Engineer: The target is a MerR family DNA-binding protein from Hyphomicrobiaceae: MSKALTIGTLARRMGVQTSAVRFYERQGLIASERLANGYRVYGEDAAQALAFICRAKALGFSLDQIAEILEIRRAGSAPCGCVKDIIERNLADVERKLAELSRLRRELKAIAARPAPSAPVVKVCPMIEAAR

The starting minibinder is: RRFETRQEGFDFAYRELRRMLPRVSGRRIRRAINAARREMKLDSGESLEDYIDDLVYDVYVNLEEELQ

The predicted pose of the binder on its target:
């Protein structure tokens, strides 16, 4: 049936260091089990939580947001609305940054298209000071 | 406290794995410990005893699977 994993196997499966697994455990985001011999293992719930943590971090979720989602799921509810709201906010932030970068790209292109002046720079390069 | 230095911890791991896997050669156990040391890093602030226990059990499970 489901097999409990060592910390090494879990970490290898998810592409993280074992120290990251211990960190998430200390933060209460995943839980280990203890075998009768005292060794620490991780079951299906821990593996699913870690997989979610890794995916959510890649999408820009904070640890507080991840903890909130995991709490909702463990309470027996589907956290789809909470996840959707976070994704929509993160998308809006990304769209704002893209617009800022697009503007910066246009400014740098305009500066780079100008002939370089030979005058000495007083405080800031004349090319930069002329830019809008 | 079972040990205070990393080397003492790895010596403990070797002895435990020899006891847990009496049919596996000492050389194979040492190679497995060394591979696990390269893969599993001990960060500052982590318990050396917990790190060694995790390493022992990870090596034990991996070697047992290889024997199947």
């Amino acid at each position: 049936m489901s097999k409990a994993l060592t910390i090494g196997t879990l970490a290898r499966r998810m592409g993280v260091q074992t120290s990251a697994v211990r960190f998430y455990e200390r933060q209460g985001l995943i839980a280990s089990e203890r075998l009768a011999n005292g060794y620490r293992v991780y079951g299906e719930d821990a593996a699913q939580a870690l997989a979610f943590i890794c995916r959510a971090k890649a999408l820009g979720f904070s640890l507080d947001q991840i903890a909130e989602i995991l709490e909702i799921r463990r309470a027996g509810s589907a956290p789809c609305g909470c996840v959707k709201d976070i994704i929509e906010r993160n998308l809006a932030d990304v769209e704002r940054k893209l617009a800022e970068l697009s503007r910066l790209r246009r400014e740098l292109k305009a500066i780079a298209a100008r002939p370089a002046p030979s005058a000495p720079v007083v405080k800031v390069c004349p090319m930069i000071e002329a830019a809008r | 406290r079972r040990f205070e230095t990393r080397q003492e911890g790895f010596d403990f791991a070797y002895r435990e794995l020899r006891r847990m896997l009496p049919r596996v050669s000492g050389r194979r156990i040492r190679r497995a410990i060394n591979a696990a040391r390269r893969e599993m890093k001990l960060d500052s602030g982590e318990s050396l005893e917990d790190y060694i226990d995790d390493l022992v059990y990870d090596v034990y499970v991996n070697l047992e699977e290889e024997l199947q």

Analyst: Every structure and outcome here is a model's prediction, untested by experiment.

Engineer: Sort serine in place of the binder's Val56, with tryptophan in place of Tyr57: stronger binder, weaker, or no change?

Analyst: No real change is predicted. In the binder's third helix, the small serine only grazes target Tyr39, which valine rested against. Tryptophan keeps tyrosine's contacts with target Thr6, Leu35 and Tyr39 but loses Val41. The starting design remains the template.

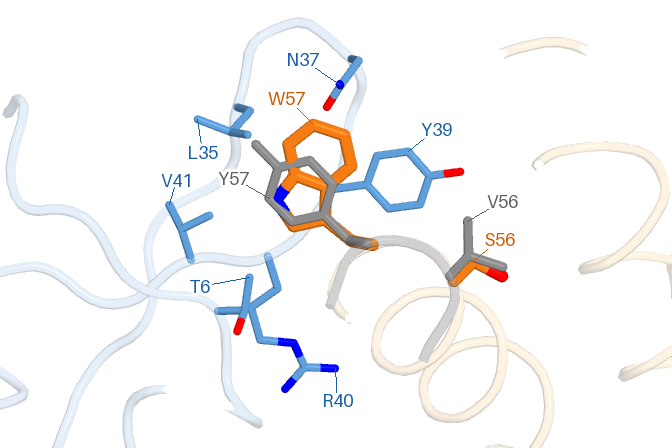
Tryptophan in place of Tyr57 and serine in place of Val56 near target Leu35 and Tyr39, with old side chains gray, new ones orange and target residues blue. Throughout, dashed lines are the polar contacts of just the one model drawn; only those that persist from model to model count as bonds in the text.

Engineer: True or false: glutamine in place of Glu46, with glutamate in place of Asp58, boosts affinity.

Analyst: False; predicted affinity stays about level. Loop residue 46 loses its salt bridge to target Arg22, though binder Asp50 forms one. Glu58 preserves the hydrogen bond to target Thr6 and salt bridge to Arg12, and reaches the Gly8 and Thr9 backbone. Losses at target Thr18 and Ser19 may offset that.

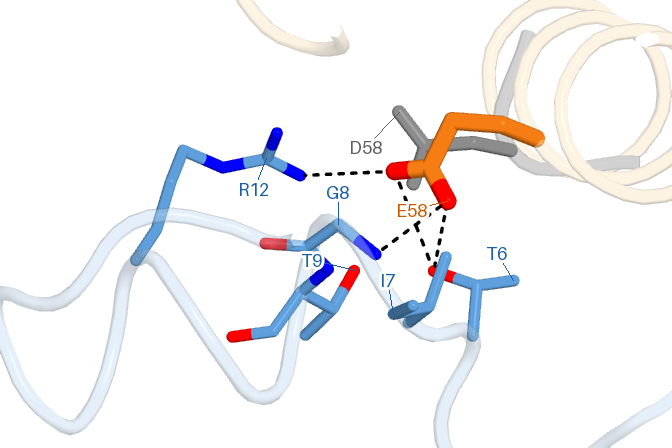
Glutamate in place of Asp58, near target Thr6, Gly8, Thr9 and Arg12.

Engineer: With serine in place of Asp58 and alanine in place of Val61, should we expect improvement?

Analyst: No, expect a steep decline, with no reliable binding arrangement. Both original residues touch target Thr6, and serine cannot replace aspartate's charge pairing with Arg12. Either loss could matter.

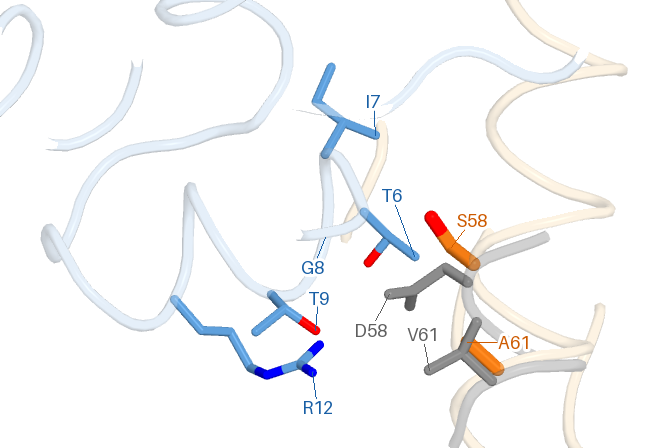
Serine in place of Asp58 and alanine in place of Val61, near target Thr6 and Arg12.

Engineer: Will asparagine in place of Glu46 and isoleucine in place of Asp58 engage the target more strongly?

Analyst: No, far less strongly in the prediction, which cannot place the binder with confidence. Acids facing target Arg22 and Arg12 disappear, and isoleucine's side chain cannot hydrogen-bond to Thr6. Since Glu46 was replaceable earlier, I suspect position 58.

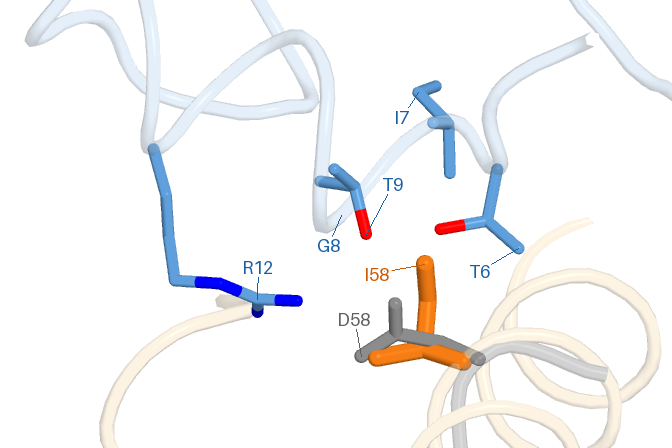
Isoleucine in place of Asp58, overlaid on the template's pose near target Thr6 and Arg12.

Engineer: Is glutamate in place of Arg30, with tryptophan in place of Tyr57, favourable?

Analyst: Yes, it is predicted to be favourable, and this variant becomes the template. Residue 30, in the second helix, makes no lasting target contact either way, and tryptophan again covers target Thr6, Leu35 and Tyr39 without Val41. The contacts don't explain the gain, though added negative charge might suit this arginine-rich site.

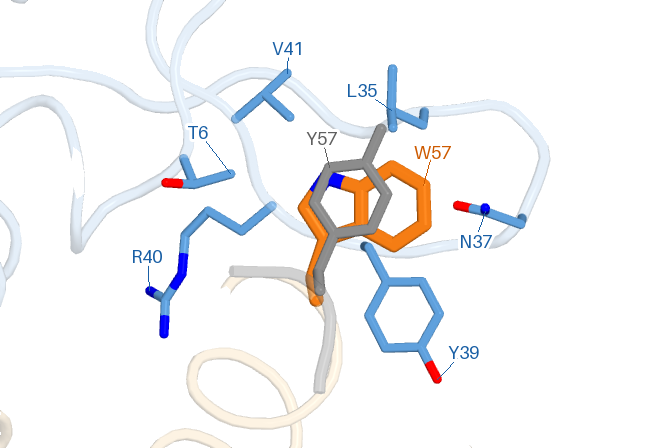
Tryptophan in place of Tyr57, near target Thr6, Leu35 and Tyr39.

Engineer: Is alanine in place of Glu46, with tyrosine in place of Trp57, bad news for binding?

Analyst: No, the prediction is neutral, so the template stays. Alanine gives up salt bridges to target Arg22 and Arg26 but still touches Arg22, while binder Gly45's backbone hydrogen-bonds to Arg26. Tyrosine regains target Val41. Apparently either ring can serve.

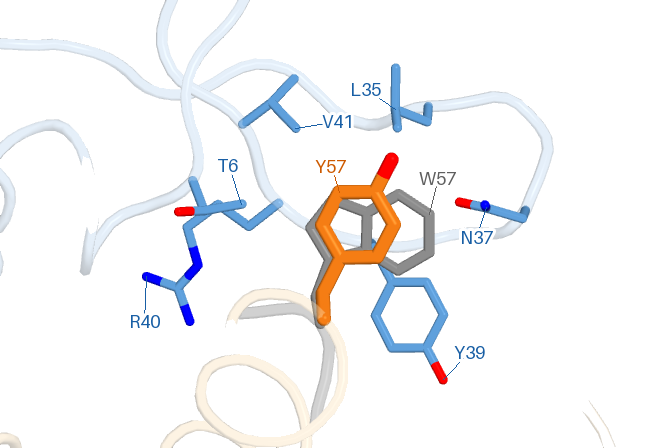
Tyrosine in place of Trp57, near target Leu35, Tyr39 and Val41.

Engineer: Stronger, weaker or unchanged: isoleucine in place of Lys41, with arginine in place of Glu46?

Analyst: Much weaker, by prediction, with no dependable pose. Arginine would put positive charge beside target Arg22 and Arg26, inviting repulsion. Branched isoleucine might also disturb the loop, where Lys41's backbone hydrogen-bonded to Arg22.

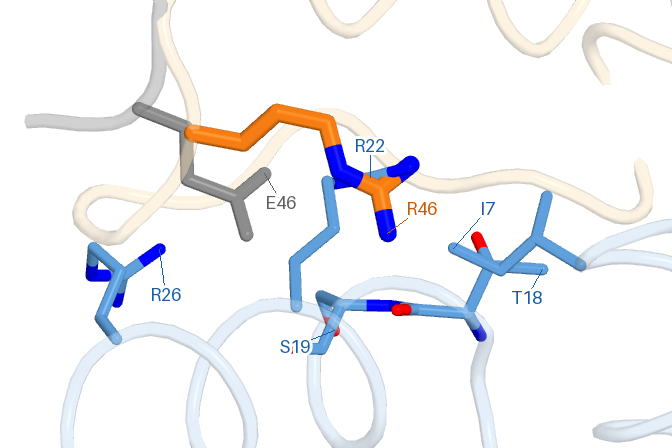
Arginine in place of Glu46, overlaid on the template's pose near target Arg22 and Arg26.

Engineer: True or false: tryptophan in place of Asp54, with valine in place of Trp57, raises affinity.

Analyst: False; predicted affinity falls sharply, and the binder's placement becomes uncertain. Asp54 lay against target Ile7 and paired with Arg22 and Arg40, which a bulky neutral ring cannot replicate. Valine is probably also too short to span Trp57's patch.

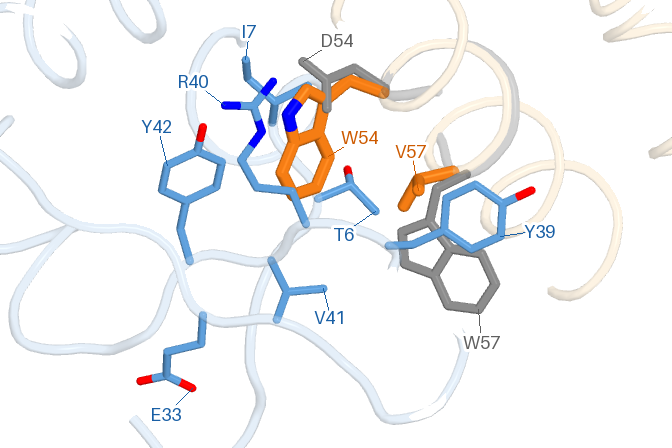
Tryptophan in place of Asp54 and valine in place of Trp57, overlaid on the template's pose near target Ile7, Tyr39 and Arg40.

Engineer: If we introduce valine in place of Glu16 and phenylalanine in place of Trp57, should the binder improve?

Analyst: No, expect a large decline, which the contacts don't explain. Residue 16, in the first helix, only brushes target Tyr39 before and after. Phenylalanine reaches the same target residues that tyrosine did, so an aromatic ring there is no guarantee.

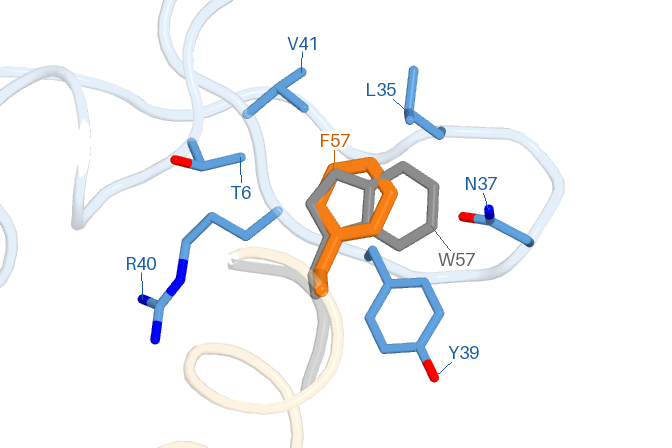
Phenylalanine in place of Trp57, near target Leu35, Tyr39 and Val41.

Engineer: Will isoleucine in place of Glu39 and serine in place of Asp50 strengthen engagement?

Analyst: No, modelled binding weakens. Glu39, in the second helix, formed a salt bridge with target Arg12; isoleucine merely skims Thr18. Residue 50 stays marginal to target Arg40, and loop contacts with Ser19 fade. The lost charge pair is a plausible cause.

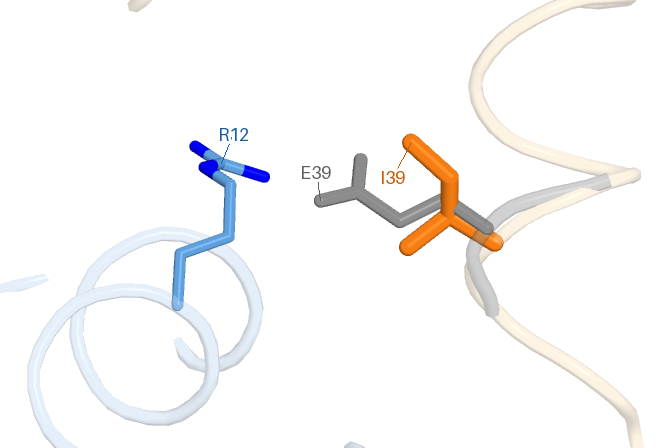
Isoleucine in place of Glu39, beside target Arg12.

Engineer: Is phenylalanine in place of Met40, with glutamine in place of Glu46, a favourable change?

Analyst: Yes, the prediction favours it, making this the template. Methionine touched target Thr18; the ring extends from the loop to Ile7 and Gly8 too. Glutamine drops the salt bridges to target Arg22 and Arg26, while binder Asp50 picks up Arg22. Broader nonpolar contact may explain the gain, although phenylalanine isn't tried alone.

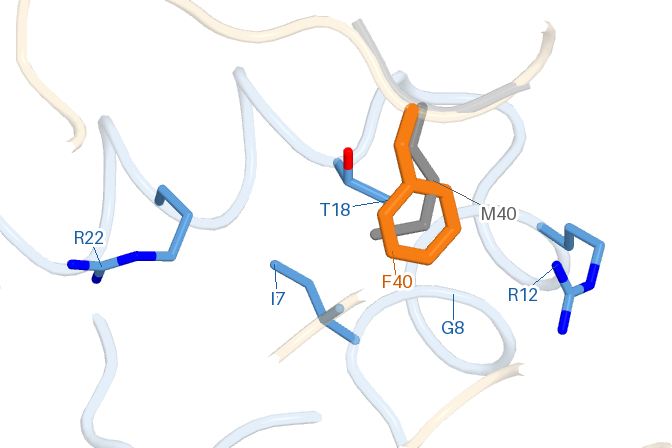
Phenylalanine in place of Met40, near target Ile7, Gly8 and Thr18.

Engineer: Does binding suffer with tyrosine in place of Phe40 and histidine in place of Lys41?

Analyst: Yes, predicted binding suffers. Tyrosine keeps target Gly8 and Thr18 but loses Ile7, perhaps because its hydroxyl suits that nonpolar spot poorly. Histidine hardly reaches target Gln17, which lysine lay against.

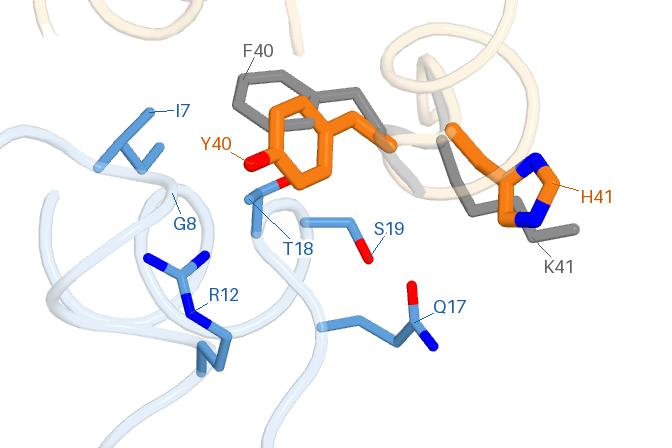
Tyrosine in place of Phe40 and histidine in place of Lys41, near target Ile7, Gln17 and Thr18.

Engineer: Which bin for valine in place of Asp53 and threonine in place of Asp58: stronger, weaker or unchanged?

Analyst: Far weaker in the model, with no trustworthy arrangement. Asp53 touched target Tyr39, and Asp58 held Thr6 and Arg12. Threonine can hydrogen-bond but cannot form a salt bridge, again suggesting that charge matters at 58.

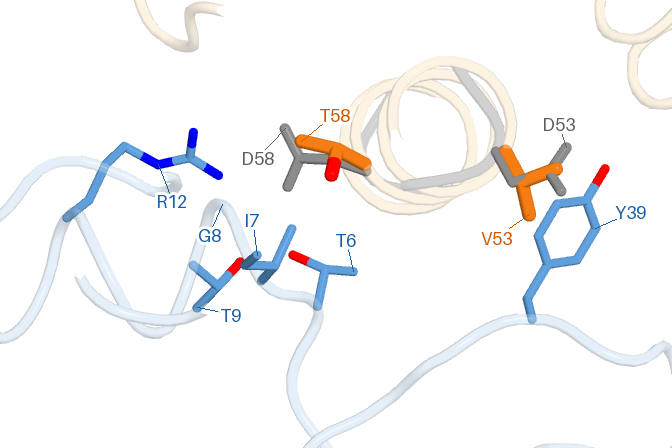
Threonine in place of Asp58 and valine in place of Asp53, overlaid on the template's pose near target Thr6, Arg12 and Tyr39.

Engineer: True or false: asparagine in place of Gln46, with serine in place of Asp53, increases affinity.

Analyst: True, predicted affinity rises, and both substitutions enter the template. The shorter asparagine settles against target Arg22, which glutamine only grazed, while serine largely withdraws from Tyr39. A snugger loop may help, but the contributions can't be separated.

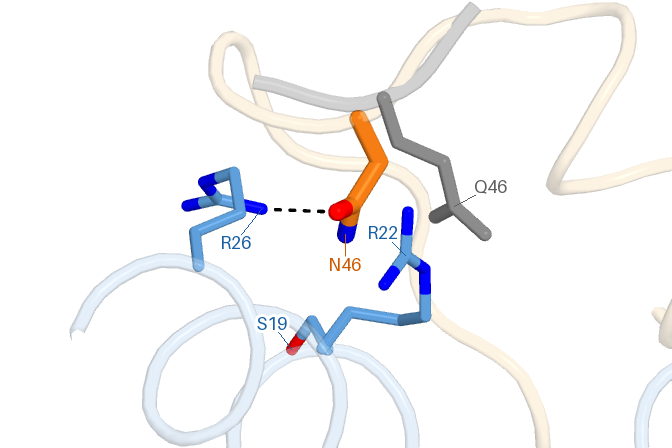
Asparagine in place of Gln46, near target Ser19, Arg22 and Arg26.

Engineer: Should we expect improvement from serine in place of Asp43 and asparagine in place of Asp58?

Analyst: No, expect a severe decline and no convincing pose. Asp43, in the loop, touched target Ser19. Asparagine nearly matches Asp58's shape without its charge, pointing again to the salt bridge with target Arg12, though Ser43 may contribute.

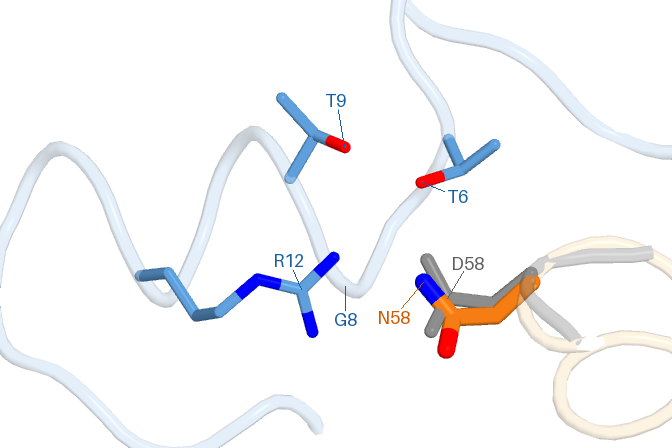
Asparagine in place of Asp58, overlaid on the template's pose near target Thr6 and Arg12.

Engineer: Will glutamine in place of Glu39 and phenylalanine in place of Asn46 tighten binding?

Analyst: No, binding is predicted to loosen. Glutamine hydrogen-bonds to target Arg12 and the Gly8 backbone but forfeits the salt bridge. Phenylalanine touches target Arg22, as asparagine did. Hydrogen bonds may be poor compensation for that charge.

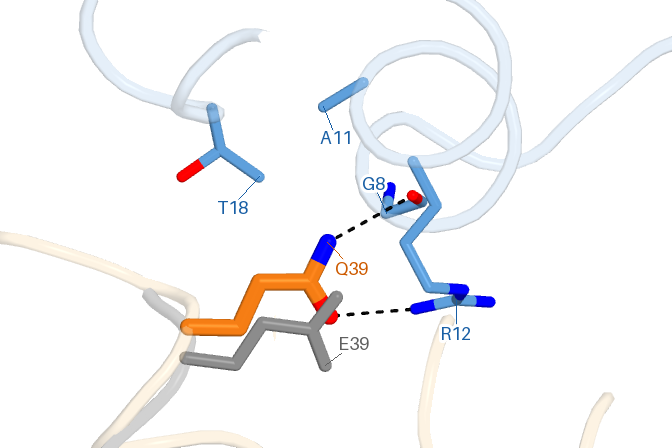
Glutamine in place of Glu39, near target Gly8 and Arg12.

Engineer: Is leucine in place of Lys41, with glutamine in place of Val56, favourable?

Analyst: No, it is predicted to be strongly unfavourable. Leucine trades lysine's contact with target Gln17 for glancing touches there and at Thr18. Glutamine hydrogen-bonds to target Tyr39 instead of resting against it, and binder Asp50 gains a salt bridge to Arg34. These shifts don't readily explain so large a drop.

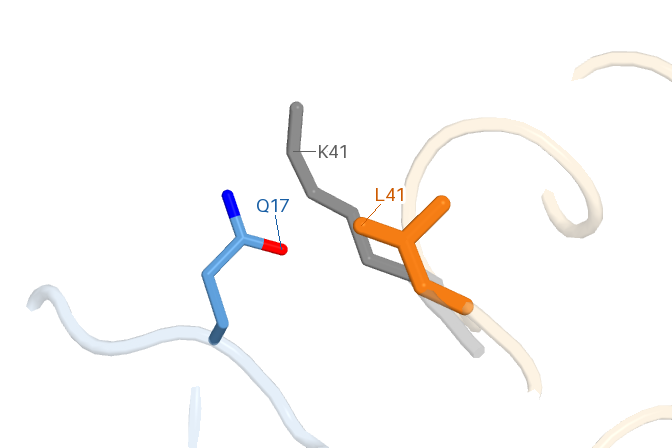
Leucine in place of Lys41, beside target Gln17.

Engineer: Which design is best overall?

Analyst: The template carrying Glu30, Phe40, Asn46, Ser53 and Trp57, predicted to bind far better than the start, with a confidently modelled interface: RRFETRQEGFDFAYRELRRMLPRVSGRRIERAINAARREFKLDSGNSLEDYISDLVWDVYVNLEEELQ

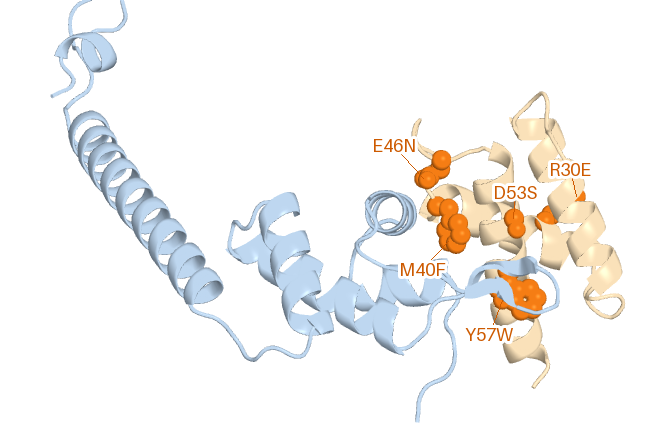
The final complex, with the target pale blue, the binder pale orange and side chains that differ from the start as orange spheres.

Engineer: What does this target want from a binder?

Analyst: The predictions favour acids facing its arginines: binder Glu39 and Asp58 at Arg12, Asp50 at Arg22 and Arg40, and Asp54 at Arg40. They also favour phenylalanine at 40 against target Ile7, Gly8 and Thr18, and tryptophan or tyrosine at 57 over Thr6, Leu35 and Tyr39, flanked by Val56 and Val61. Position 46 needs no charge, and the best design has asparagine there.

Substitutions came in pairs, so individual blame is inferred. Still, the predictions argue against removing the acid at 39, 54 or 58, putting positive charge at 46, shrinking residue 57 or replacing Lys41.